Biochemist: What is the target, and where does the binder sit?

Structural biologist: It is an MIT domain-containing protein from the fungus Pleurotus, possibly just one domain of it. A nanobody is modelled against its helices. Every structure and binding effect here, however plausible, is only a prediction.

Biochemist: The target sequence is MHGAEKGTLQQALSMAQEAVKLDTAKDSHGAVRAYIQSIKTLDTVIQRLTSSSQPDELQRVTSIRDTYIERVKLLSQRYSIPNEFNPQSQS

The starting nanobody, numbered sequentially along its chain, is QVQLVESGGGLVQAGGSLRLSCAASGLTFSTYSLGWFRQAPGKEREFVAAILQDGSTQYADSVKGRFTISRDNSKNTQYLQMNSLKPEDTAVYYCAATKTLPPDDEEEYSYWGQGTQVTVSS

The predicted pose of the binder on its target:
């Protein structure tokens, strides 16, 4: 992994660590916002890893992103928070 | 079939140390968040420690500074090093794995071991 990708990955993971802290504190709206910011940043890392044929690191980063997406889906549905993973109230 | 198997439990004097291990078959730990929970007699199961997919860790306040969670992905195993043990650490310890969050919520864990007894005598 190159230095620029490493810096972007560290940025995404830092956002996610804040999201987990908010999630643990039951600030679901704050957690969802922070997870989504991390997911968007991880998508940039994934695009670069795909272009540079780094399959082991691609798998690791994709697994991390997928975990955040699943948490966003669960929280968003539970608390009716609209976003790209819950595009409108779904009761 | 997924199996998580704890080992390393036993009887130890207060102030002593134990290292718990949890080996997995049927899943690859490297893509999971891993946790330890414990249940003392007559009490609800409680969070002890977790190591997340990104390598960050969380600990219950009652064990911070005394317990260390780690993993060795090449052996598909996670560990809990328990130092400065107290009688109140007596419990059945369970390892667990999840691909969800947050890591301190037992309801988010999909796979569980059978547990190993730790008994700390005064």
């Amino acid at each position: 992994m190159h230095g620029a990708e490493k810096g972007t990955l560290q940025q995404a993971l830092s956002m996610a660590q804040e999201a987990v802290k908010l999630d643990t504190a039951k600030d679901s709206h704050g957690a969802v916002r922070a997870y989504i910011q991390s997911i968007k940043t991880l998508d940039t890392v994934i695009q670069r890893l795909t272009s540079s044929s780094q399959p082991d690191e691609l798998q690791r980063v994709t697994s991390i992103r997928d975990t955040y997406i699943e948490r966003v889906k669960l929280l968003s549905q539970r608390y009716s928070i609209p976003n790209e993973f819950n595009p409108q109230s779904q009761s | 079939q997924v199996q998580l198997v704890e080992s390393g439990g036993g009887l130890v004097q207060a102030g002593g140390s134990l290292r718990l291990s949890c080996a997995a078959s049927g899943l690859t730990f490297s893509t999971y968040s891993l946790g330890w929970f414990r249940q003392a007699p007559g009490k609800e199961r409680e969070f002890v420690a977790a190591i997340l997919q990104d390598g960050s860790t969380q600990y219950a306040d009652s064990v911070k500074g005394r317990f260390t969670i780690s993993r060795d992905n090449s052996k598909n195993t996670q560990y809990l090093q328990m130092n400065s043990l107290k009688p109140e650490d007596t419990a059945v310890y369970y390892c667990a794995a999840t691909k969800t969050l947050p890591p301190d919520d037992e309801e988010e864990y999909s796979y569980w071991g059978q547990g190993t007894q730790v008994t700390v005598s005064s």

How does the nanobody fare with Thr31Glu/Leu52Ile, in CDR1 and CDR2?

Structural biologist: Computed binding goes down sharply. Originally Thr31 grazes the target's Ser63 and Leu52 rests against its Val20. The mutant has no reliable pose, and neither swap can be singled out.

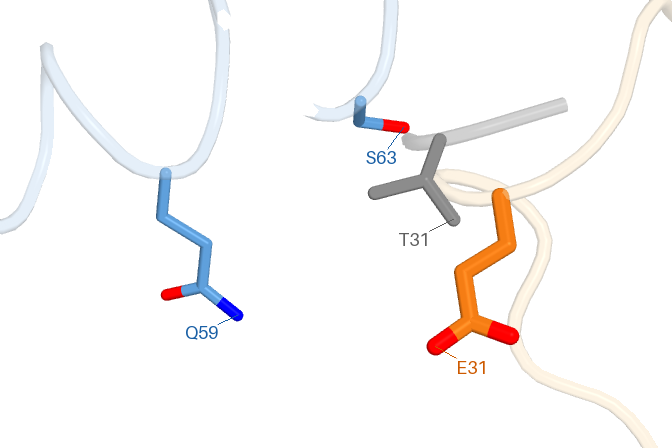
Thr31Glu near the target's Gln59 and Ser63, with the old side chain gray, the new one orange and target residues blue. Only one of the repeated predictions is pictured each time, with dashes for its possible hydrogen bonds; the description keeps to bonds found in a majority of the models.

Biochemist: And Leu52Pro alone?

Structural biologist: It is predicted to be strongly deleterious, leaving no trustworthy pose. Proline probably cannot cover the target's Val20 as leucine does, and may distort CDR2.

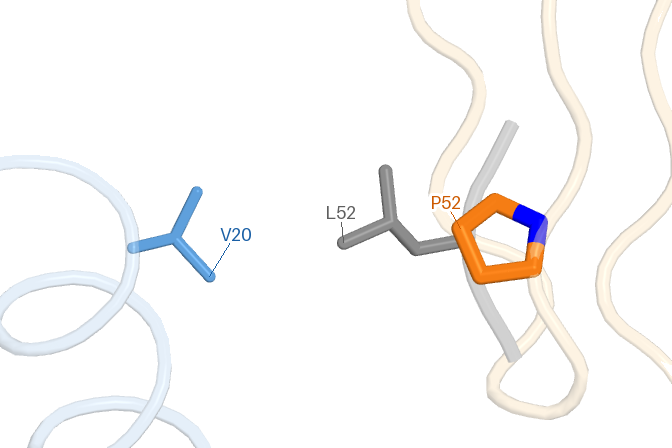
Leu52Pro beside the target's Val20.

Biochemist: What about Thr31Leu with Asp104Thr in CDR3?

Structural biologist: That is predicted to improve binding, and becomes the parent sequence. Leu31 still only brushes the target's Ser63. Thr104 settles against the target's Thr24, which aspartate hardly reached, and the binder's Asp105 gains a salt bridge to the target's Lys26. Either swap could be responsible.

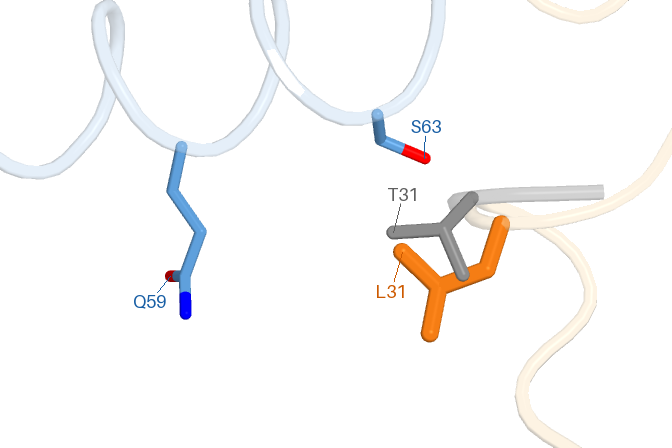
Thr31Leu near the target's Gln59 and Ser63.

Biochemist: Pro102Ser, also in CDR3?

Structural biologist: That mutant is far less likely to bind, by the model. Pro102 lies against the target's Asp23, while serine yields no dependable pose. The proline ring may hold the loop in shape.

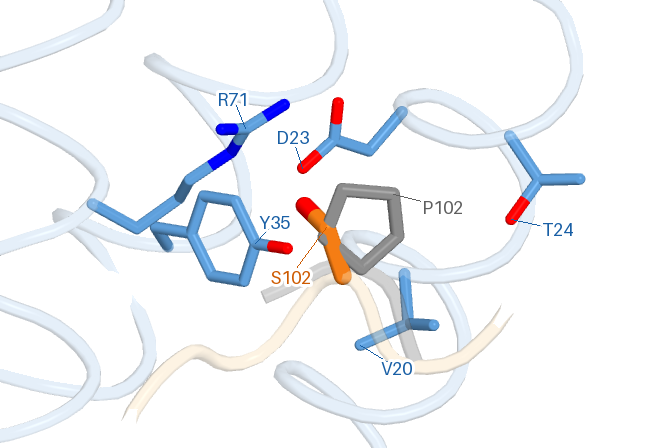
Pro102Ser laid onto the earlier pose, near the target's Val20, Asp23, Thr24, Tyr35 and Arg71.

Biochemist: Glu108Pro, further along that loop?

Structural biologist: It is computed to be unfavorable. Glu108 forms a salt bridge with the target's Arg71, whereas uncharged proline makes no lasting contact. Losing that pairing is the likely cost.

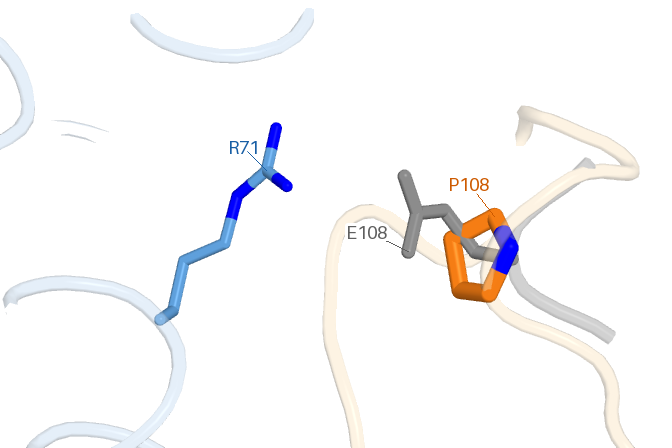
Glu108Pro with the target's Arg71.

Biochemist: What does Gly55Asp do in CDR2?

Structural biologist: Computed binding goes up, so it joins the parent sequence. Neither residue touches the target steadily. However, the binder's Leu31 now leans on the target's Gln59 and hydrogen-bonds to Ser63 through its backbone, while the binder's Asp54 regains its starting hydrogen bond to Gln17. The benefit seems indirect, perhaps through loop shape.

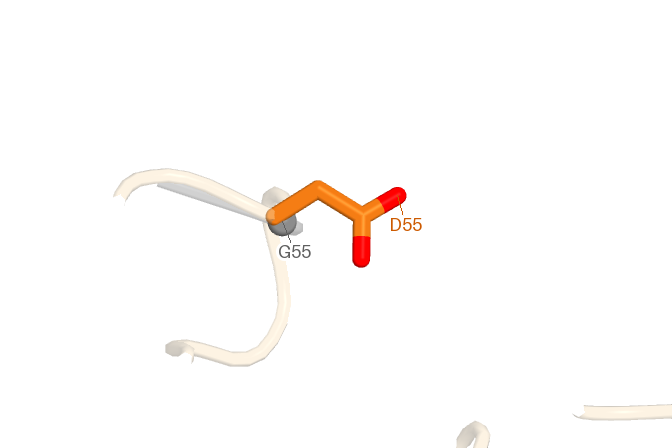
Gly55Asp, with no target residue close enough to draw.

Biochemist: Ser56Asp/Leu101Phe, spanning CDR2 and CDR3?

Structural biologist: The pair is predicted to impair binding severely. In the parent sequence, Ser56 meets the target's Gln17, and Leu101 nestles among its Val20, Tyr35, Thr67, Tyr68 and Arg71, with a backbone hydrogen bond to Arg71. The mutant has no convincing pose. Phenylalanine may be too bulky, but both swaps are suspects.

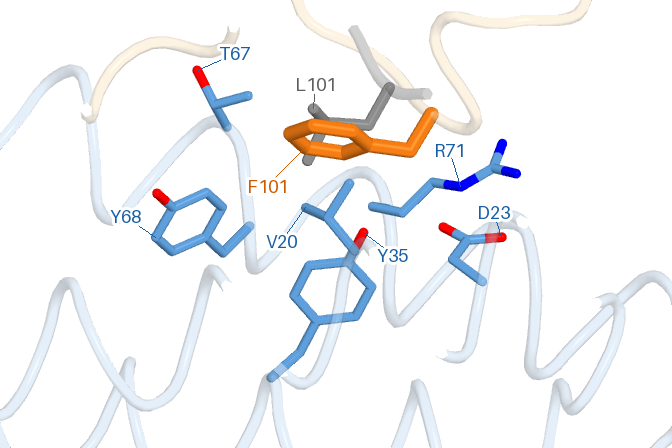
Leu101Phe among the target's Val20, Asp23, Tyr35, Thr67, Tyr68 and Arg71.

Biochemist: Thr100Arg, in CDR3?

Structural biologist: This swap is predicted to be beneficial and is carried forward. Arginine, like threonine, merely skims the target's Thr67, so the contacts do not explain the gain.

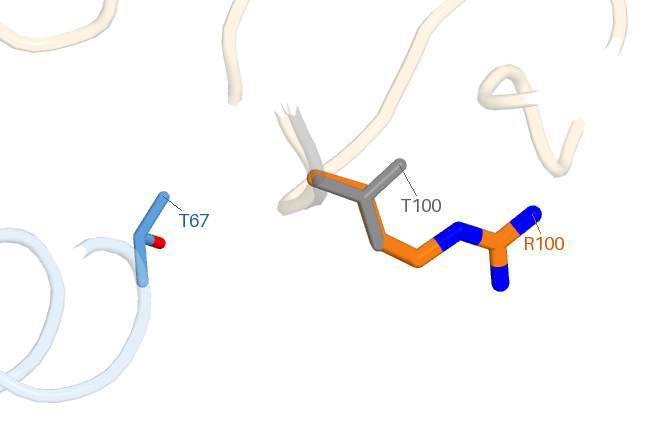
Thr100Arg near the target's Thr67.

Biochemist: And Pro102Ser on this parent sequence?

Structural biologist: Again, computed binding goes down steeply, with no reliable pose. Here Pro102 only grazes the target's Asp23, Thr24 and Arg71, which suggests that its rigidity matters more than its contacts.

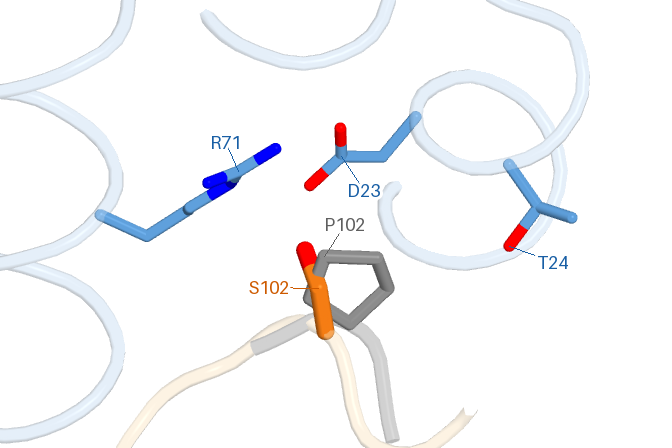
Pro102Ser laid onto the earlier pose, near the target's Asp23, Thr24 and Arg71.

Biochemist: Asp54Tyr, in CDR2?

Structural biologist: It is computed to be highly unfavorable. Asp54 rests on the target's Leu13 and hydrogen-bonds to Gln17. Tyrosine spreads across Leu9, Leu13, Arg60 and Ile64 but loses that bond. Elsewhere, the binder's Pro103 and Thr104 gain packing, while its Gln53 stops packing against Thr67 and its Leu101 leaves Val20. The ring apparently shifts the fit.

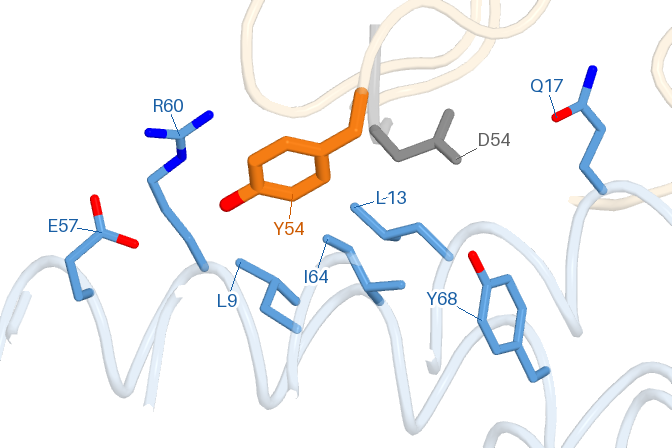
Asp54Tyr among the target's Leu9, Leu13, Gln17, Glu57, Arg60, Ile64 and Tyr68.

Biochemist: Arg100Ser/Leu101Ile, side by side?

Structural biologist: By the model, this mutant is much less likely to bind. Ser100 loses arginine's faint touch on the target's Thr67. Ile101 keeps leucine's contacts except the target's Val20, perhaps because it branches nearer the backbone. Either change could matter.

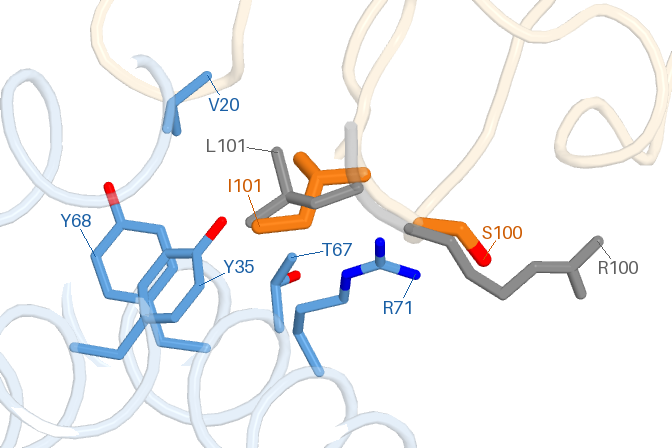
Arg100Ser/Leu101Ile near the target's Val20, Tyr35, Thr67, Tyr68 and Arg71.

Biochemist: What about Asp54Trp?

Structural biologist: It is predicted to impair binding greatly. Tryptophan covers the target's Leu13, Ala16, Val20, Ile64 and Tyr68, but lacks aspartate's bond to Gln17. The binder's Ser56 also loses Gln17, and its Leu101 loses Val20. As with tyrosine, extra surface seems not to repay the disruption.

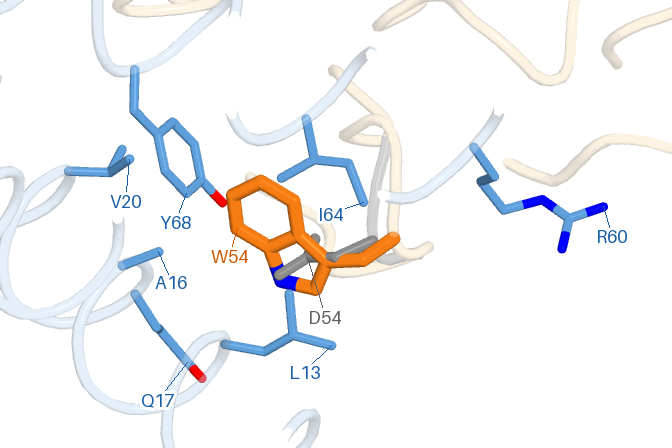
Asp54Trp among the target's Leu13, Ala16, Gln17, Val20, Arg60, Ile64 and Tyr68.

Biochemist: Ser56Asp by itself?

Structural biologist: It is predicted to be neutral, and the parent sequence stays. Aspartate lies against the target's Gln17 as serine does. That points to Leu101Phe as the problem in the earlier pair, although that mutant lacked Arg100.

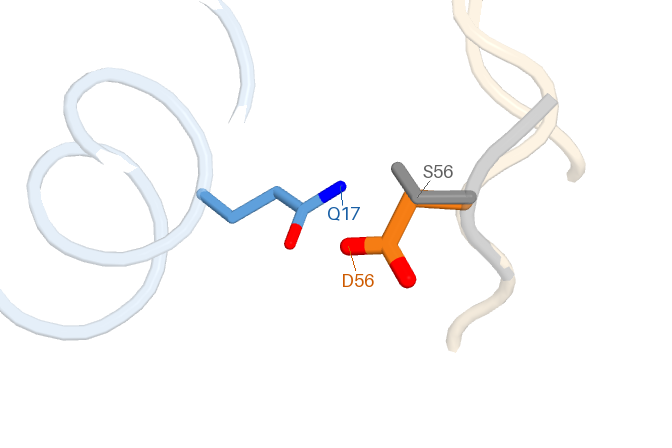
Ser56Asp beside the target's Gln17.

Biochemist: Gln53Ile, in CDR2?

Structural biologist: Computed binding goes down a long way. Gln53 hydrogen-bonds to the target's Ser63 and Thr67 and packs against Ile64 and Thr67. Isoleucine keeps only Ile64. The binder's Leu31 also loses its hold on Gln59 and Ser63, and Asp54 its bond to Gln17, though Pro103 and Thr104 gain packing. Glutamine's amide probably anchors this region by pairing with the target's hydroxyls.

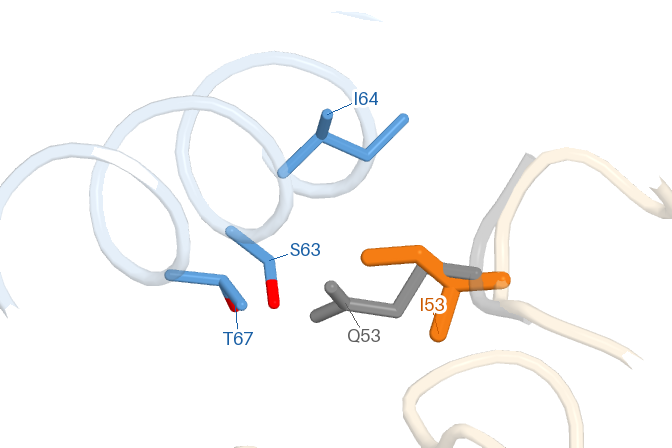
Gln53Ile beside the target's Ser63, Ile64 and Thr67.

Biochemist: Leu31Trp/Gln53Asn?

Structural biologist: Together they are predicted to be very deleterious. Trp31 lies on the target's Gln59 and Ser63 without leucine's backbone bond, and the shorter Asn53 keeps only the bond to Thr67. The binder's Pro103 and Thr104 gain packing, but its Asp54 and Lys99 lose hydrogen bonds to Gln17 and Thr67, and Leu101 loses Val20. The swaps' effects cannot be separated.

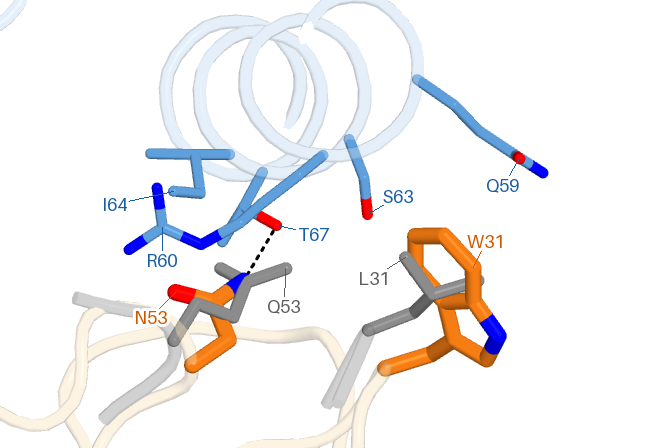
Leu31Trp/Gln53Asn near the target's Gln59, Arg60, Ser63, Ile64 and Thr67.

Biochemist: And Leu31Ser/Leu101Ile?

Structural biologist: That combination is computed to be unfavorable. Ser31 gives up leucine's packing on the target's Gln59 and only brushes Ser63. Ile101 again misses Val20, and the binder's Gln53 slips off Ile64. Lost packing is a plausible cause, but neither swap is isolated.

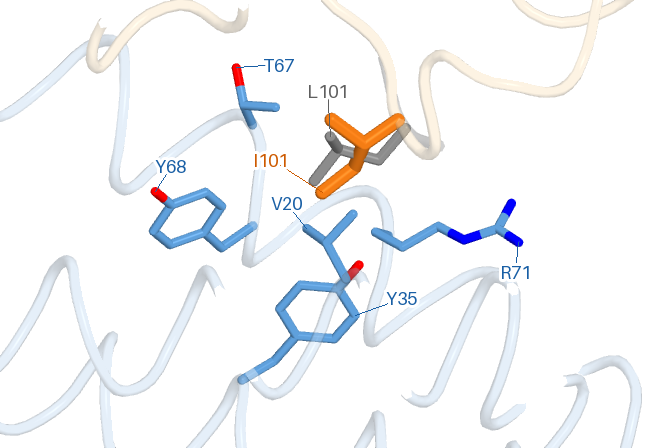
Leu101Ile among the target's Val20, Tyr35, Thr67, Tyr68 and Arg71.

Biochemist: Which design comes out best overall?

Structural biologist: The one carrying Thr31Leu/Gly55Asp/Thr100Arg/Asp104Thr. It is far more likely to bind than the starting nanobody, by the model, and its interface is predicted with confidence.

Its sequence is QVQLVESGGGLVQAGGSLRLSCAASGLTFSLYSLGWFRQAPGKEREFVAAILQDDSTQYADSVKGRFTISRDNSKNTQYLQMNSLKPEDTAVYYCAATKRLPPTDEEEYSYWGQGTQVTVSS

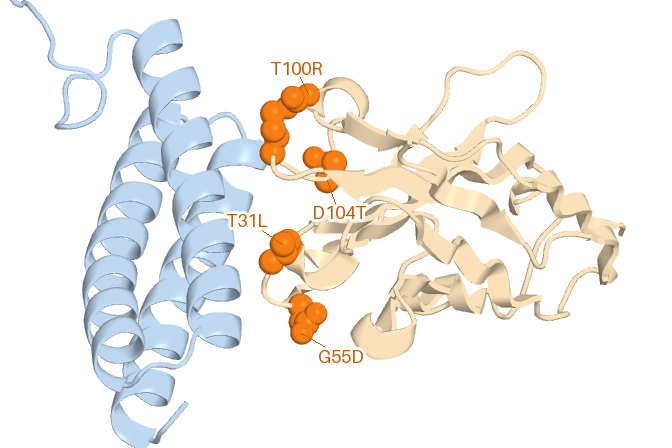
The final complex, target pale blue and binder pale orange, with side chains that differ from the start as orange spheres.

Biochemist: So what does this target want from a binder?

Structural biologist: The predictions favor leucine at binder position 101, filling the hollow lined by the target's Val20, Tyr35, Thr67, Tyr68 and Arg71, with Leu52 also against Val20 and Leu31 against Gln59. They favor well-placed polar partners: Gln53 for the target's Ser63 and Thr67, Asp54 for Gln17, the Lys99 backbone for Thr67, and acidic Glu108 for Arg71. Binder position 56 accepts serine or aspartate. Pro102, Asp55 and Arg100 are favored despite little direct contact, while Thr104 helps only as part of a pair, as far as these mutants show.

The predictions argue against aromatic rings at 54, a nonpolar side chain like isoleucine at 53, proline at 52 or 108, and serine at 102. Phenylalanine and isoleucine at 101 also look unpromising, though each appears only alongside another swap.